Substitutions in a nanobody designed against an archaeal Toprim protein

The target was a Toprim protein from Archaea, or possibly one domain of it: MSAKDNVEKIFKSLEYLKEKNRSIPIVVEGKNDIRALRRLSFEGEILQLHSRVTIEKFCRNISINHKEVILLLDWDSKGKRLTASLIRHLNSYEVKTDLDFWKLCFSMVSQMSNVESLPSVFYRLASGSGASPHT

The starting nanobody, numbered sequentially along its chain, was: QVQLVESGGGLVQAGGSLRLSCVVSGSIFNVFIMGWYRQAPGKQRELVAAIFSDGDTIYVDSVKGRFTISKDNAKKTVYLQMNSLKPEDTADYFCNLFVFRDPLIDVWGQGTQVTVSS

Folding the sequences together gives this model.
């Protein structure tokens, strides 16, 4: 029963995030994360990190065209480090960071540690709770 | 050096309450995430609750409504109020900090044992 309440919150947040993504870009780590979000029917701009570009330069380039981004990186130690670094640099360029979905998913870290696995995890949760994720 | 010292564990009857404390020593100001984890014998360490630098909190489902995480920045202390304790809550409880640095520092305490008898 309590697991069902968290699942409902996450699916509502996912729906809100898809709508927000129509105008606000999502920052992810790599191509597999983009692919995962497209499987969840995200249709907006998705930006990936690049190994040959520093986080500072990446954030500076974002600030040219965007005043807000959604951060959605992995929940392991590397993902937390990247998230913290992105927040710091984006804030220094006055770019707002939306972490609401990332924080909410943190309560589910025993079941998901990376963005790439979100489609399979949410499909499994929907099957157990009766909620219907987008494919 | 940054150190975390947990206290407040012990033996308690089912339905009882305990308050865990985690005191941070050293010069540390830019904390991203403060968390409580637990590890039962033979199991992996799992998240219990976390509090973010902006005050947002999250809880795993098994403790939601029973446990409350809080912090006192002046005392450099993180608390875990545990109510309606169950035998399933028996574990070593660990405090954890992620600190804003490049790279981010991951700091752990030594743990405090909580034993809930039926």
């Amino acid at each position: 029963m309590s697991a069902k309440d968290n699942v409902e919150k996450i699916f509502k947040s996912l729906e809100y995030l898809k709508e927000k993504n129509r105008s606000i870009p999502i920052v992810v780590e790599g191509k597999n994360d983009i692919r995962a979000l497209r499987r969840l029917s995200f249709e907006g701009e998705i930006l990936q990190l690049h190994s040959r570009v520093t986080i500072e330069k990446f954030c500076r380039n974002i600030s040219i065209n965007h005043k807000e981004v959604i951060l959605l990186l992995d929940w392991d130690s590397k993902g937390k480090r990247l998230t913290a670094s992105l927040i710091r640099h984006l804030n220094s360029y006055e770019v707002k960071t939306d972490l609401d979905f990332w924080k909410l998913c943190f309560s589910m870290v025993s079941q998901m540690s990376n963005v790439e696995s979100l489609p399979s995890v949410f499909y499994r949760l929907a099957s157990g709770s009766g909620a219907s994720p987008h494919t | 050096q940054v150190q975390l010292v947990e206290s407040g564990g012990g033996l308690v009857q089912a339905g009882g309450s305990l308050r865990l404390s985690c005191v941070v020593s050293g010069s540390i100001f830019n904390v991203f995430i403060m968390g409580w984890y637990r590890q039962a014998p033979g199991k992996q360490r799992e998240l219990v609750a976390a509090i973010f630098s902006d005050g947002d909190t999250i809880y795993v489902d098994s403790v939601k409504g029973r446990f409350t995480i809080s912090k006192d920045n002046a005392k450099k202390t993180v608390y875990l109020q545990m109510n309606s304790l169950k035998p399933e809550d028996t574990a070593d409880y660990f405090c954890n900090l992620f600190v804003f640095r490049d790279p981010l520092i991951d700091v752990w305490g030594q743990g405090t044992q909580v034993t809930v008898s039926s």

All the structures and outcomes here came from computer prediction, and none from experiment.

We began with p.Phe52Tyr and p.Ile58His, both in the binder's CDR2. Phe52 had rested against the target's Trp102, Lys103 and Phe106, and Ile58 against its Phe106 and Ser107. This variant scored far below the starting design and could not be placed reliably on the target. Adding polar groups to a largely nonpolar patch may have been costly, though either substitution could have been responsible.

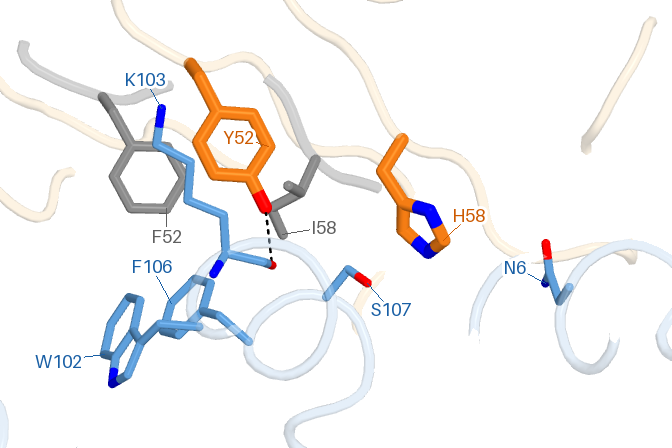
The substitutions p.Phe52Tyr and p.Ile58His near the target's Trp102, Lys103, Phe106 and Ser107, with old side chains gray, new ones orange and target residues blue. Throughout, dashed lines are the polar contacts of just the one model drawn; the description keeps to bonds found in a majority of the models.

Next came p.Val31Thr in CDR1 with p.Phe100Tyr in CDR3. Val31 had made no consistent target contact, while Phe100 lay against the target's Ala84. The pair scored above the start and became the best design so far. Thr31 stayed clear of the target and Tyr100 kept the Ala84 contact. Both added a hydroxyl, perhaps suiting exposed positions, but the contacts did not explain the gain or assign it to either.

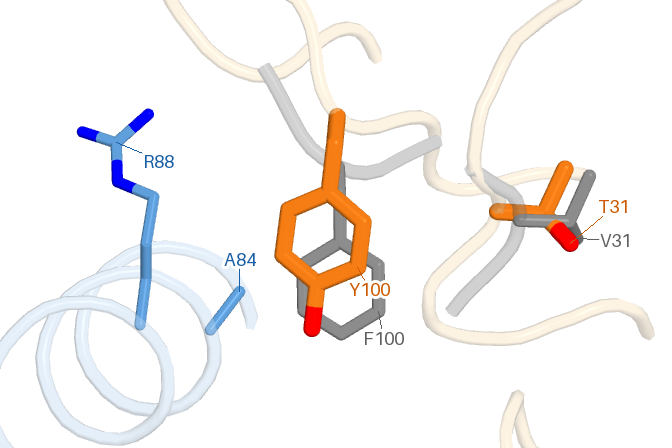
The substitutions p.Val31Thr and p.Phe100Tyr, with the target's Ala84 and Arg88.

We then combined p.Ile33Ala in CDR1 with p.Phe98Met in CDR3. Ile33 had touched the target's Lys80 and Phe106, and Phe98 its Ser77 and Lys80. The result fell far below the best design so far, with no dependable binding arrangement. Shortening one side chain and replacing a rigid ring with a flexible chain probably removed support together.

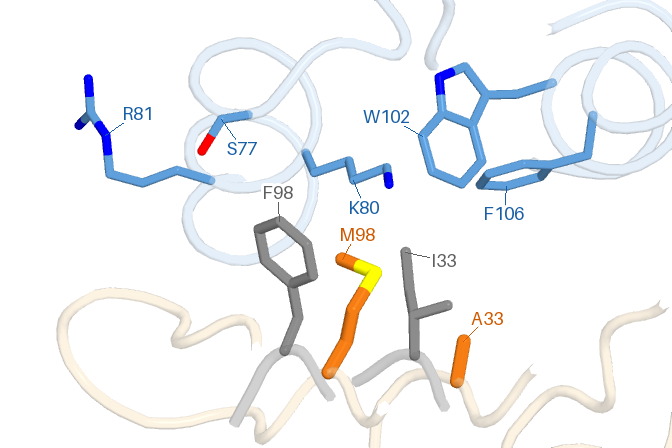
The substitutions p.Ile33Ala and p.Phe98Met, with the target's Ser77, Lys80 and Phe106.

The substitution p.Tyr59Leu changed a CDR2 residue that only grazed the target's Ser107. It scored below the best design so far. Leu59 made no lasting target contact. So faint a loss explained little, and the tyrosine may have been supporting the nanobody's own structure.

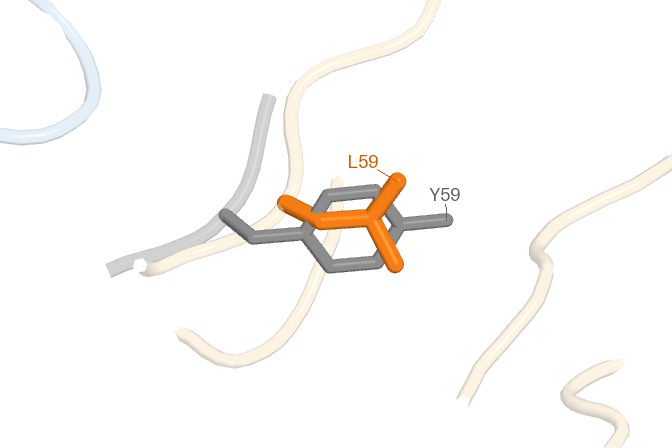
The substitution p.Tyr59Leu, with no target residue close enough to draw.

With p.Phe32Gly, CDR1 gave up a ring that had nestled among the target's Lys80, Thr83, Ala84, Ile87 and Trp102. The variant came in far below the best design so far, and its position on the target became uncertain. Glycine presumably left this mostly nonpolar hollow empty.

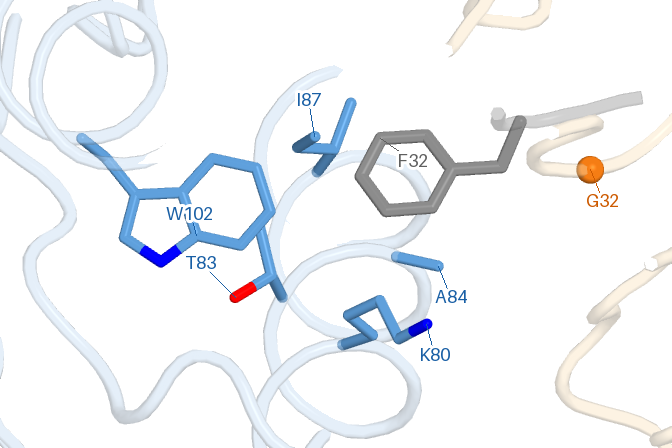
The substitution p.Phe32Gly, with the target's Lys80, Thr83, Ala84, Ile87 and Trp102.

We returned to CDR2 with p.Phe52Leu, replacing the ring that met the target's Trp102, Lys103 and Phe106. It scored about level with the best design so far, which we kept. Leu52 retained only Lys103, and the binder's Phe32 lost the target's Trp102, but the binder's Asp56 was no longer near the target's like-charged Asp100. These changes may have offset each other, and a ring appeared dispensable here.

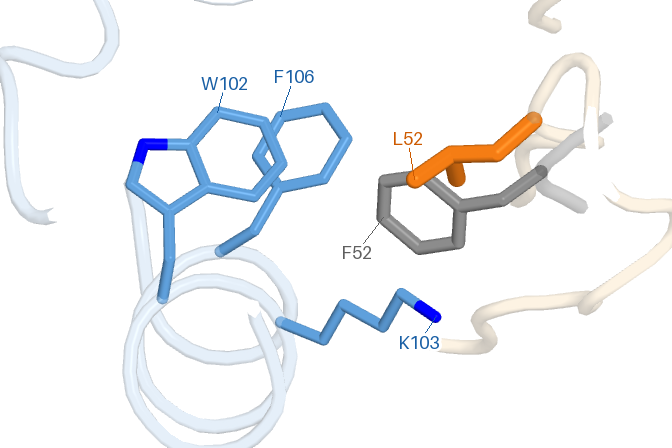
The substitution p.Phe52Leu, with the target's Trp102, Lys103 and Phe106.

In CDR3, p.Tyr100Arg replaced the ring lying on the target's Ala84. This one scored below the best design so far. Arg100 found no stable partner, although the binder's Lys64 picked up the target's Met1. A positive charge probably suited neither the small nonpolar alanine nor the target's nearby Arg88.

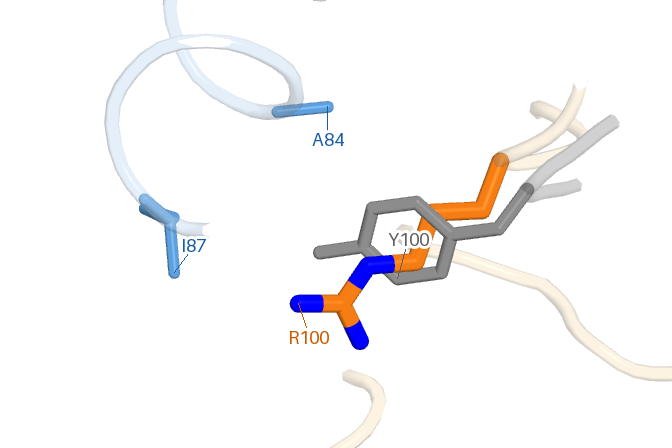
The substitution p.Tyr100Arg, with the target's Ala84 and Ile87.

At the same position, p.Tyr100His again changed the residue facing the target's Ala84. It scored roughly even with the best design so far, and tyrosine stayed. His100 just brushed the target's Arg88, while the binder's Phe98 gained Arg81 on the target. A mostly uncharged ring seemed acceptable here, even without the alanine contact.

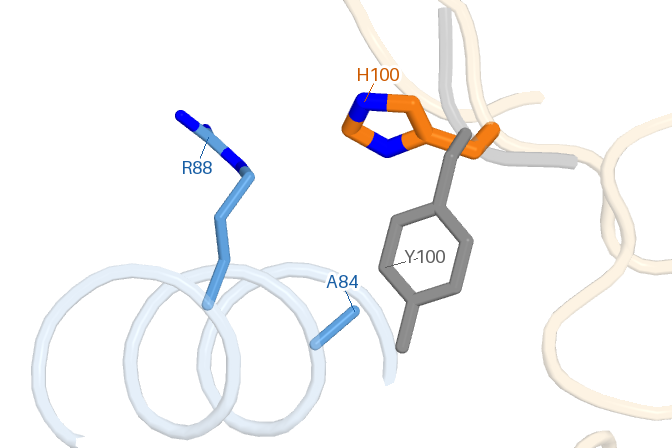
The substitution p.Tyr100His, with the target's Ala84 and Arg88.

Next door, p.Val99Gly removed a CDR3 side chain that had no regular contact with the target. The variant scored above the best design so far and took its place. Gly99 lightly touched the target's Ala84, and the binder's Phe98 now reached the target's Arg81. Glycine's small size and backbone freedom may have let the loop settle against this helix.

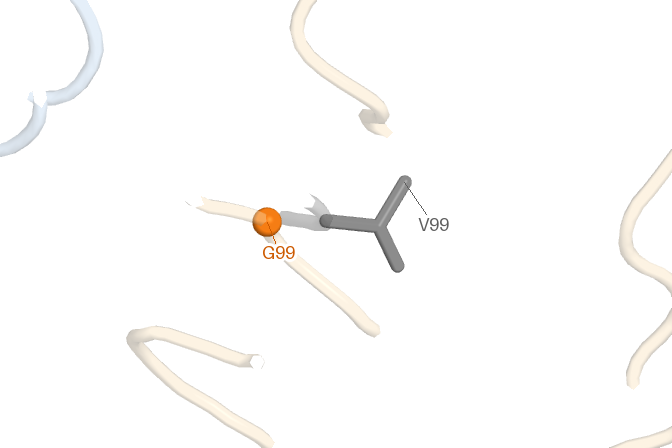
The substitution p.Val99Gly, with no target residue close enough to draw.

We then paired p.Ile33Val with p.Asp54Ser, the latter in CDR2. Ile33 now contacted the target's Lys80, Trp102 and Phe106, and Asp54 formed a salt bridge with its Lys103. The pair scored far below the best design so far and yielded no trustworthy complex. Serine could not supply the salt bridge and valine had less reach, so either or both may have mattered.

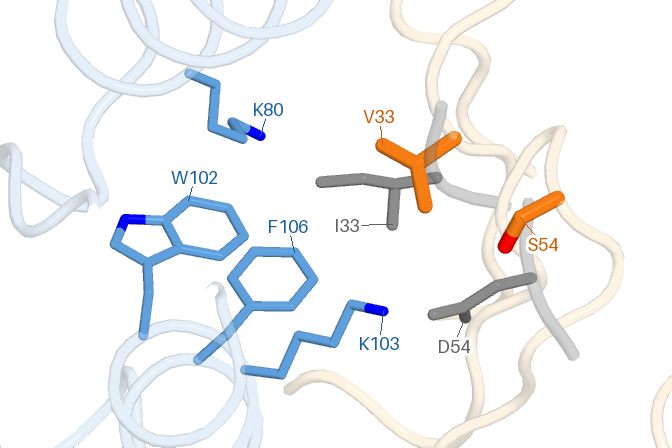
The substitutions p.Ile33Val and p.Asp54Ser, with the target's Lys80, Trp102, Lys103 and Phe106.

Another variant carried p.Tyr59Asp and p.Phe98Val. Tyr59 had skimmed the target's Ser107, and Phe98 had leaned on its Lys80 and Arg81. This landed far below the best design so far. The nanobody shifted, leaving Asp59 without a steady partner and Val98 faintly touching the target's Lys103 and Ser107. The binder's Asp61 also lost its hydrogen bond to the target's Asn6. Losing the ring at 98 may have unseated the binder, though the two effects were not separated.

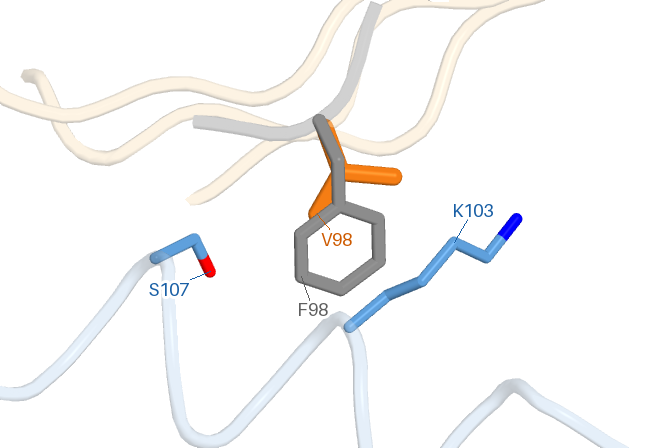
The substitution p.Phe98Val, with the old binder laid onto the new pose and the target's Lys103 and Ser107 drawn.

Back in CDR1, p.Ile33Leu rearranged the side chain that touched the target's Lys80, Trp102 and Phe106. It scored above the best design so far and was carried forward. Leu33 kept only Trp102, so added contact was not the explanation. Leucine, equal in size but branching farther from the backbone, may simply have fitted more comfortably.

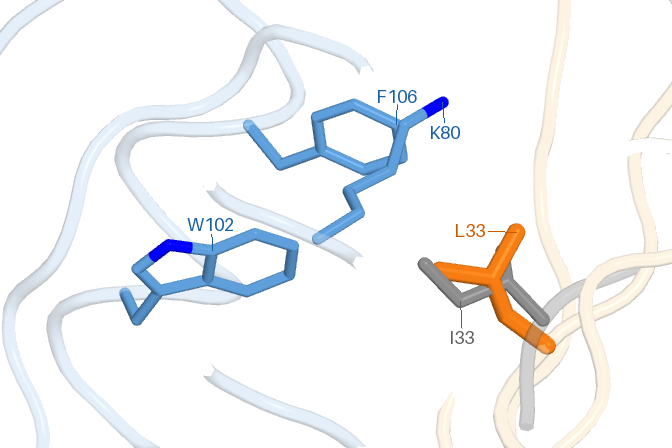
The substitution p.Ile33Leu, with the target's Lys80, Trp102 and Phe106.

The substitution p.Asp106Thr altered a CDR3 residue in only glancing contact with the target's Ser77. The variant scored far below the best design so far. Thr106 made no consistent contact. The binder's Asp102 lost its salt bridge to the target's Arg81, Leu104 replaced Ile105 against that arginine, and the binder's Leu33 lost the target's Trp102. The aspartate may therefore have helped hold CDR3 in shape.

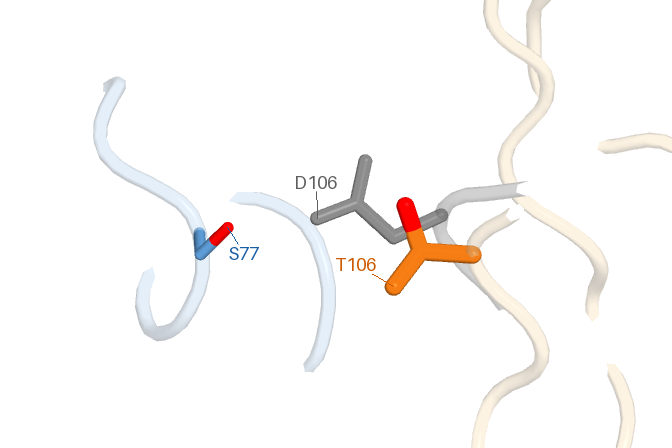
The substitution p.Asp106Thr, with the target's Ser77.

In CDR2 we combined p.Phe52Trp with p.Tyr59Asn. Phe52 by now touched the target's Trp102 and Lys103, and Tyr59 still grazed its Ser107. Together they scored far below the best design so far. Trp52 added the target's Phe106 and Asn59 kept the faint serine contact, but the binder's Leu33, Ala50 and Ile58 lost the target's Trp102, Phe106 and Lys103, respectively. The larger ring may have crowded its neighbours, although removing Tyr59 had already hurt on its own.

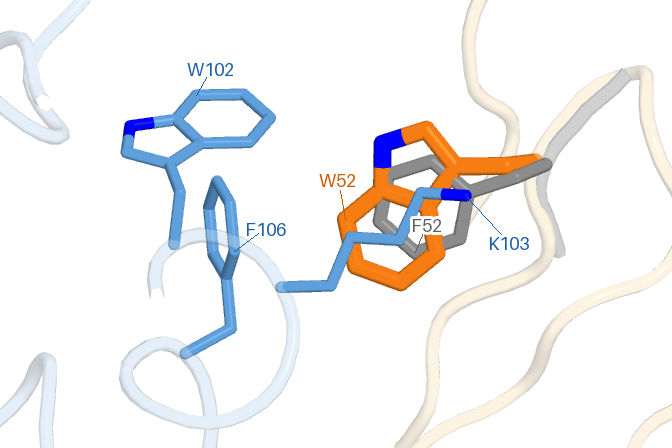
The substitution p.Phe52Trp, with the target's Trp102, Lys103 and Phe106.

With p.Phe32Asp, a carboxylate replaced the ring seated among the target's Thr83, Ala84, Ile87 and Trp102. This scored far below the best design so far, and no convincing placement emerged. Like glycine, aspartate probably could not fill the hollow, and burying its charge would add a further cost.

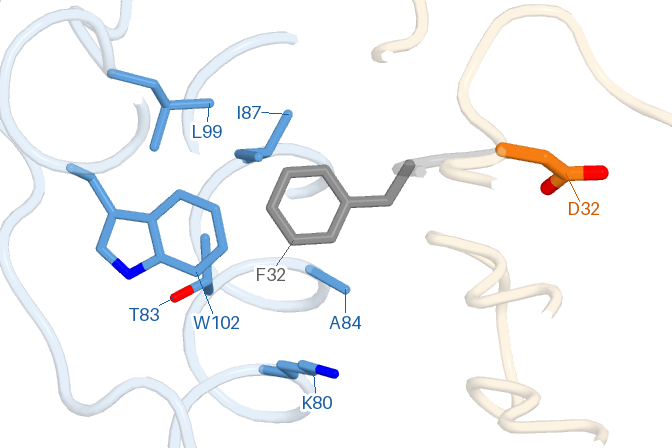
The substitution p.Phe32Asp, with the target's Thr83, Ala84, Ile87 and Trp102.

On its own, p.Phe98Ser removed the ring lying along the target's Lys80 and Arg81. The variant dropped far below the best design so far. Ser98 scarcely reached Lys80, and although the binder's Leu104 gained the target's Arg81, its Leu33 and Ala50 lost the target's Trp102 and Phe106. A broad ring seemed necessary to cover the hydrocarbon stems of the two basic residues.

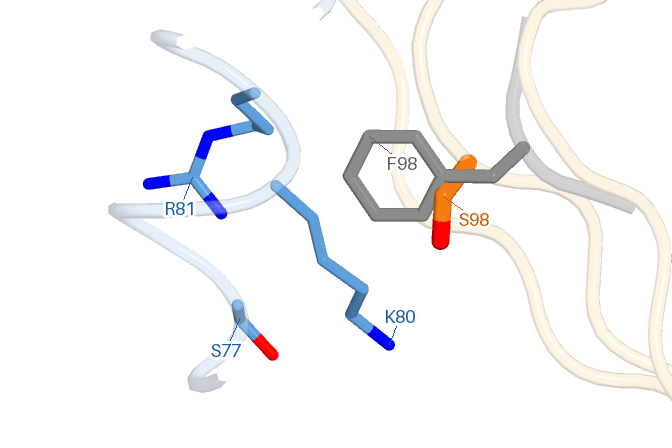
The substitution p.Phe98Ser, with the target's Ser77, Lys80 and Arg81.

The substitution p.Ile58Ser shortened a CDR2 side chain that spanned the target's Lys103, Phe106 and Ser107. It scored far below the best design so far. Ser58 only brushed those residues. The binder's Phe52 regained the target's Phe106, but its Asp102 and Ile105 both lost the target's Arg81. Nonpolar bulk here probably steadied the whole interface.

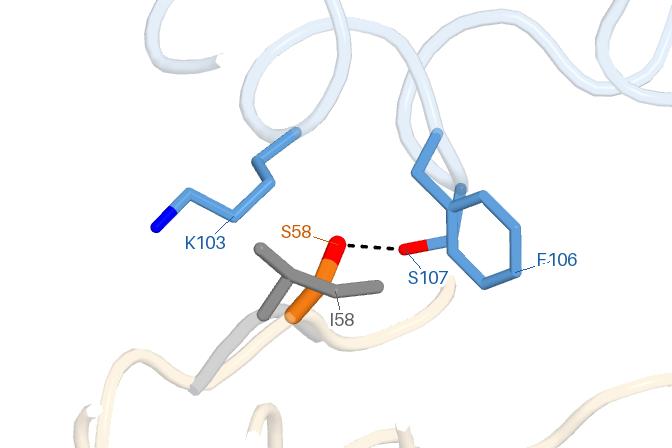
The substitution p.Ile58Ser, with the target's Lys103, Phe106 and Ser107.

The best design overall carried p.Val31Thr, p.Ile33Leu, p.Val99Gly and p.Phe100Tyr. It scored far above the start, with a confidently predicted interface, and its sequence was: QVQLVESGGGLVQAGGSLRLSCVVSGSIFNTFLMGWYRQAPGKQRELVAAIFSDGDTIYVDSVKGRFTISKDNAKKTVYLQMNSLKPEDTADYFCNLFGYRDPLIDVWGQGTQVTVSS

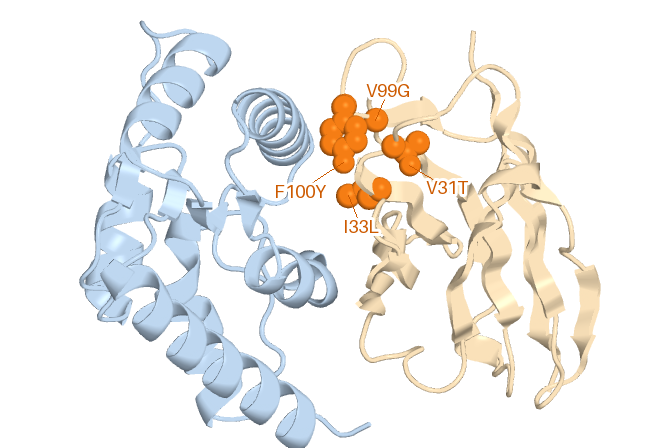
The final complex, with the target pale blue, the binder pale orange and side chains that differ from the start as orange spheres.

So what did this target want? The predictions favored nonpolar coverage of two helical patches. On one, the binder's Phe32 filled the hollow between the target's Thr83, Ala84, Ile87 and Trp102, and its Phe98 covered Lys80 and Arg81. On the other, the binder's Ile58 spanned Lys103, Phe106 and Ser107, with leucine preferred at binder position 33 against Trp102, and phenylalanine or leucine accepted at 52. In CDR3, the predictions favored glycine at 99 and an uncharged ring at 100.

Around this core, the binder's Asp54 and Asp56 paired with the target's Lys103, and its Asp102 with Arg81. From the binder's framework, Leu47 met the target's Phe106 and Val109, while Asp61 and Lys64 hydrogen-bonded to Asn6. None of these binder residues was tested alone.

The predictions argued against small or polar replacements at binder positions 32, 58 and 98, and against arginine at 100. They also favored keeping the binder's Tyr59 and Asp106, which hardly touched the target yet proved costly to replace.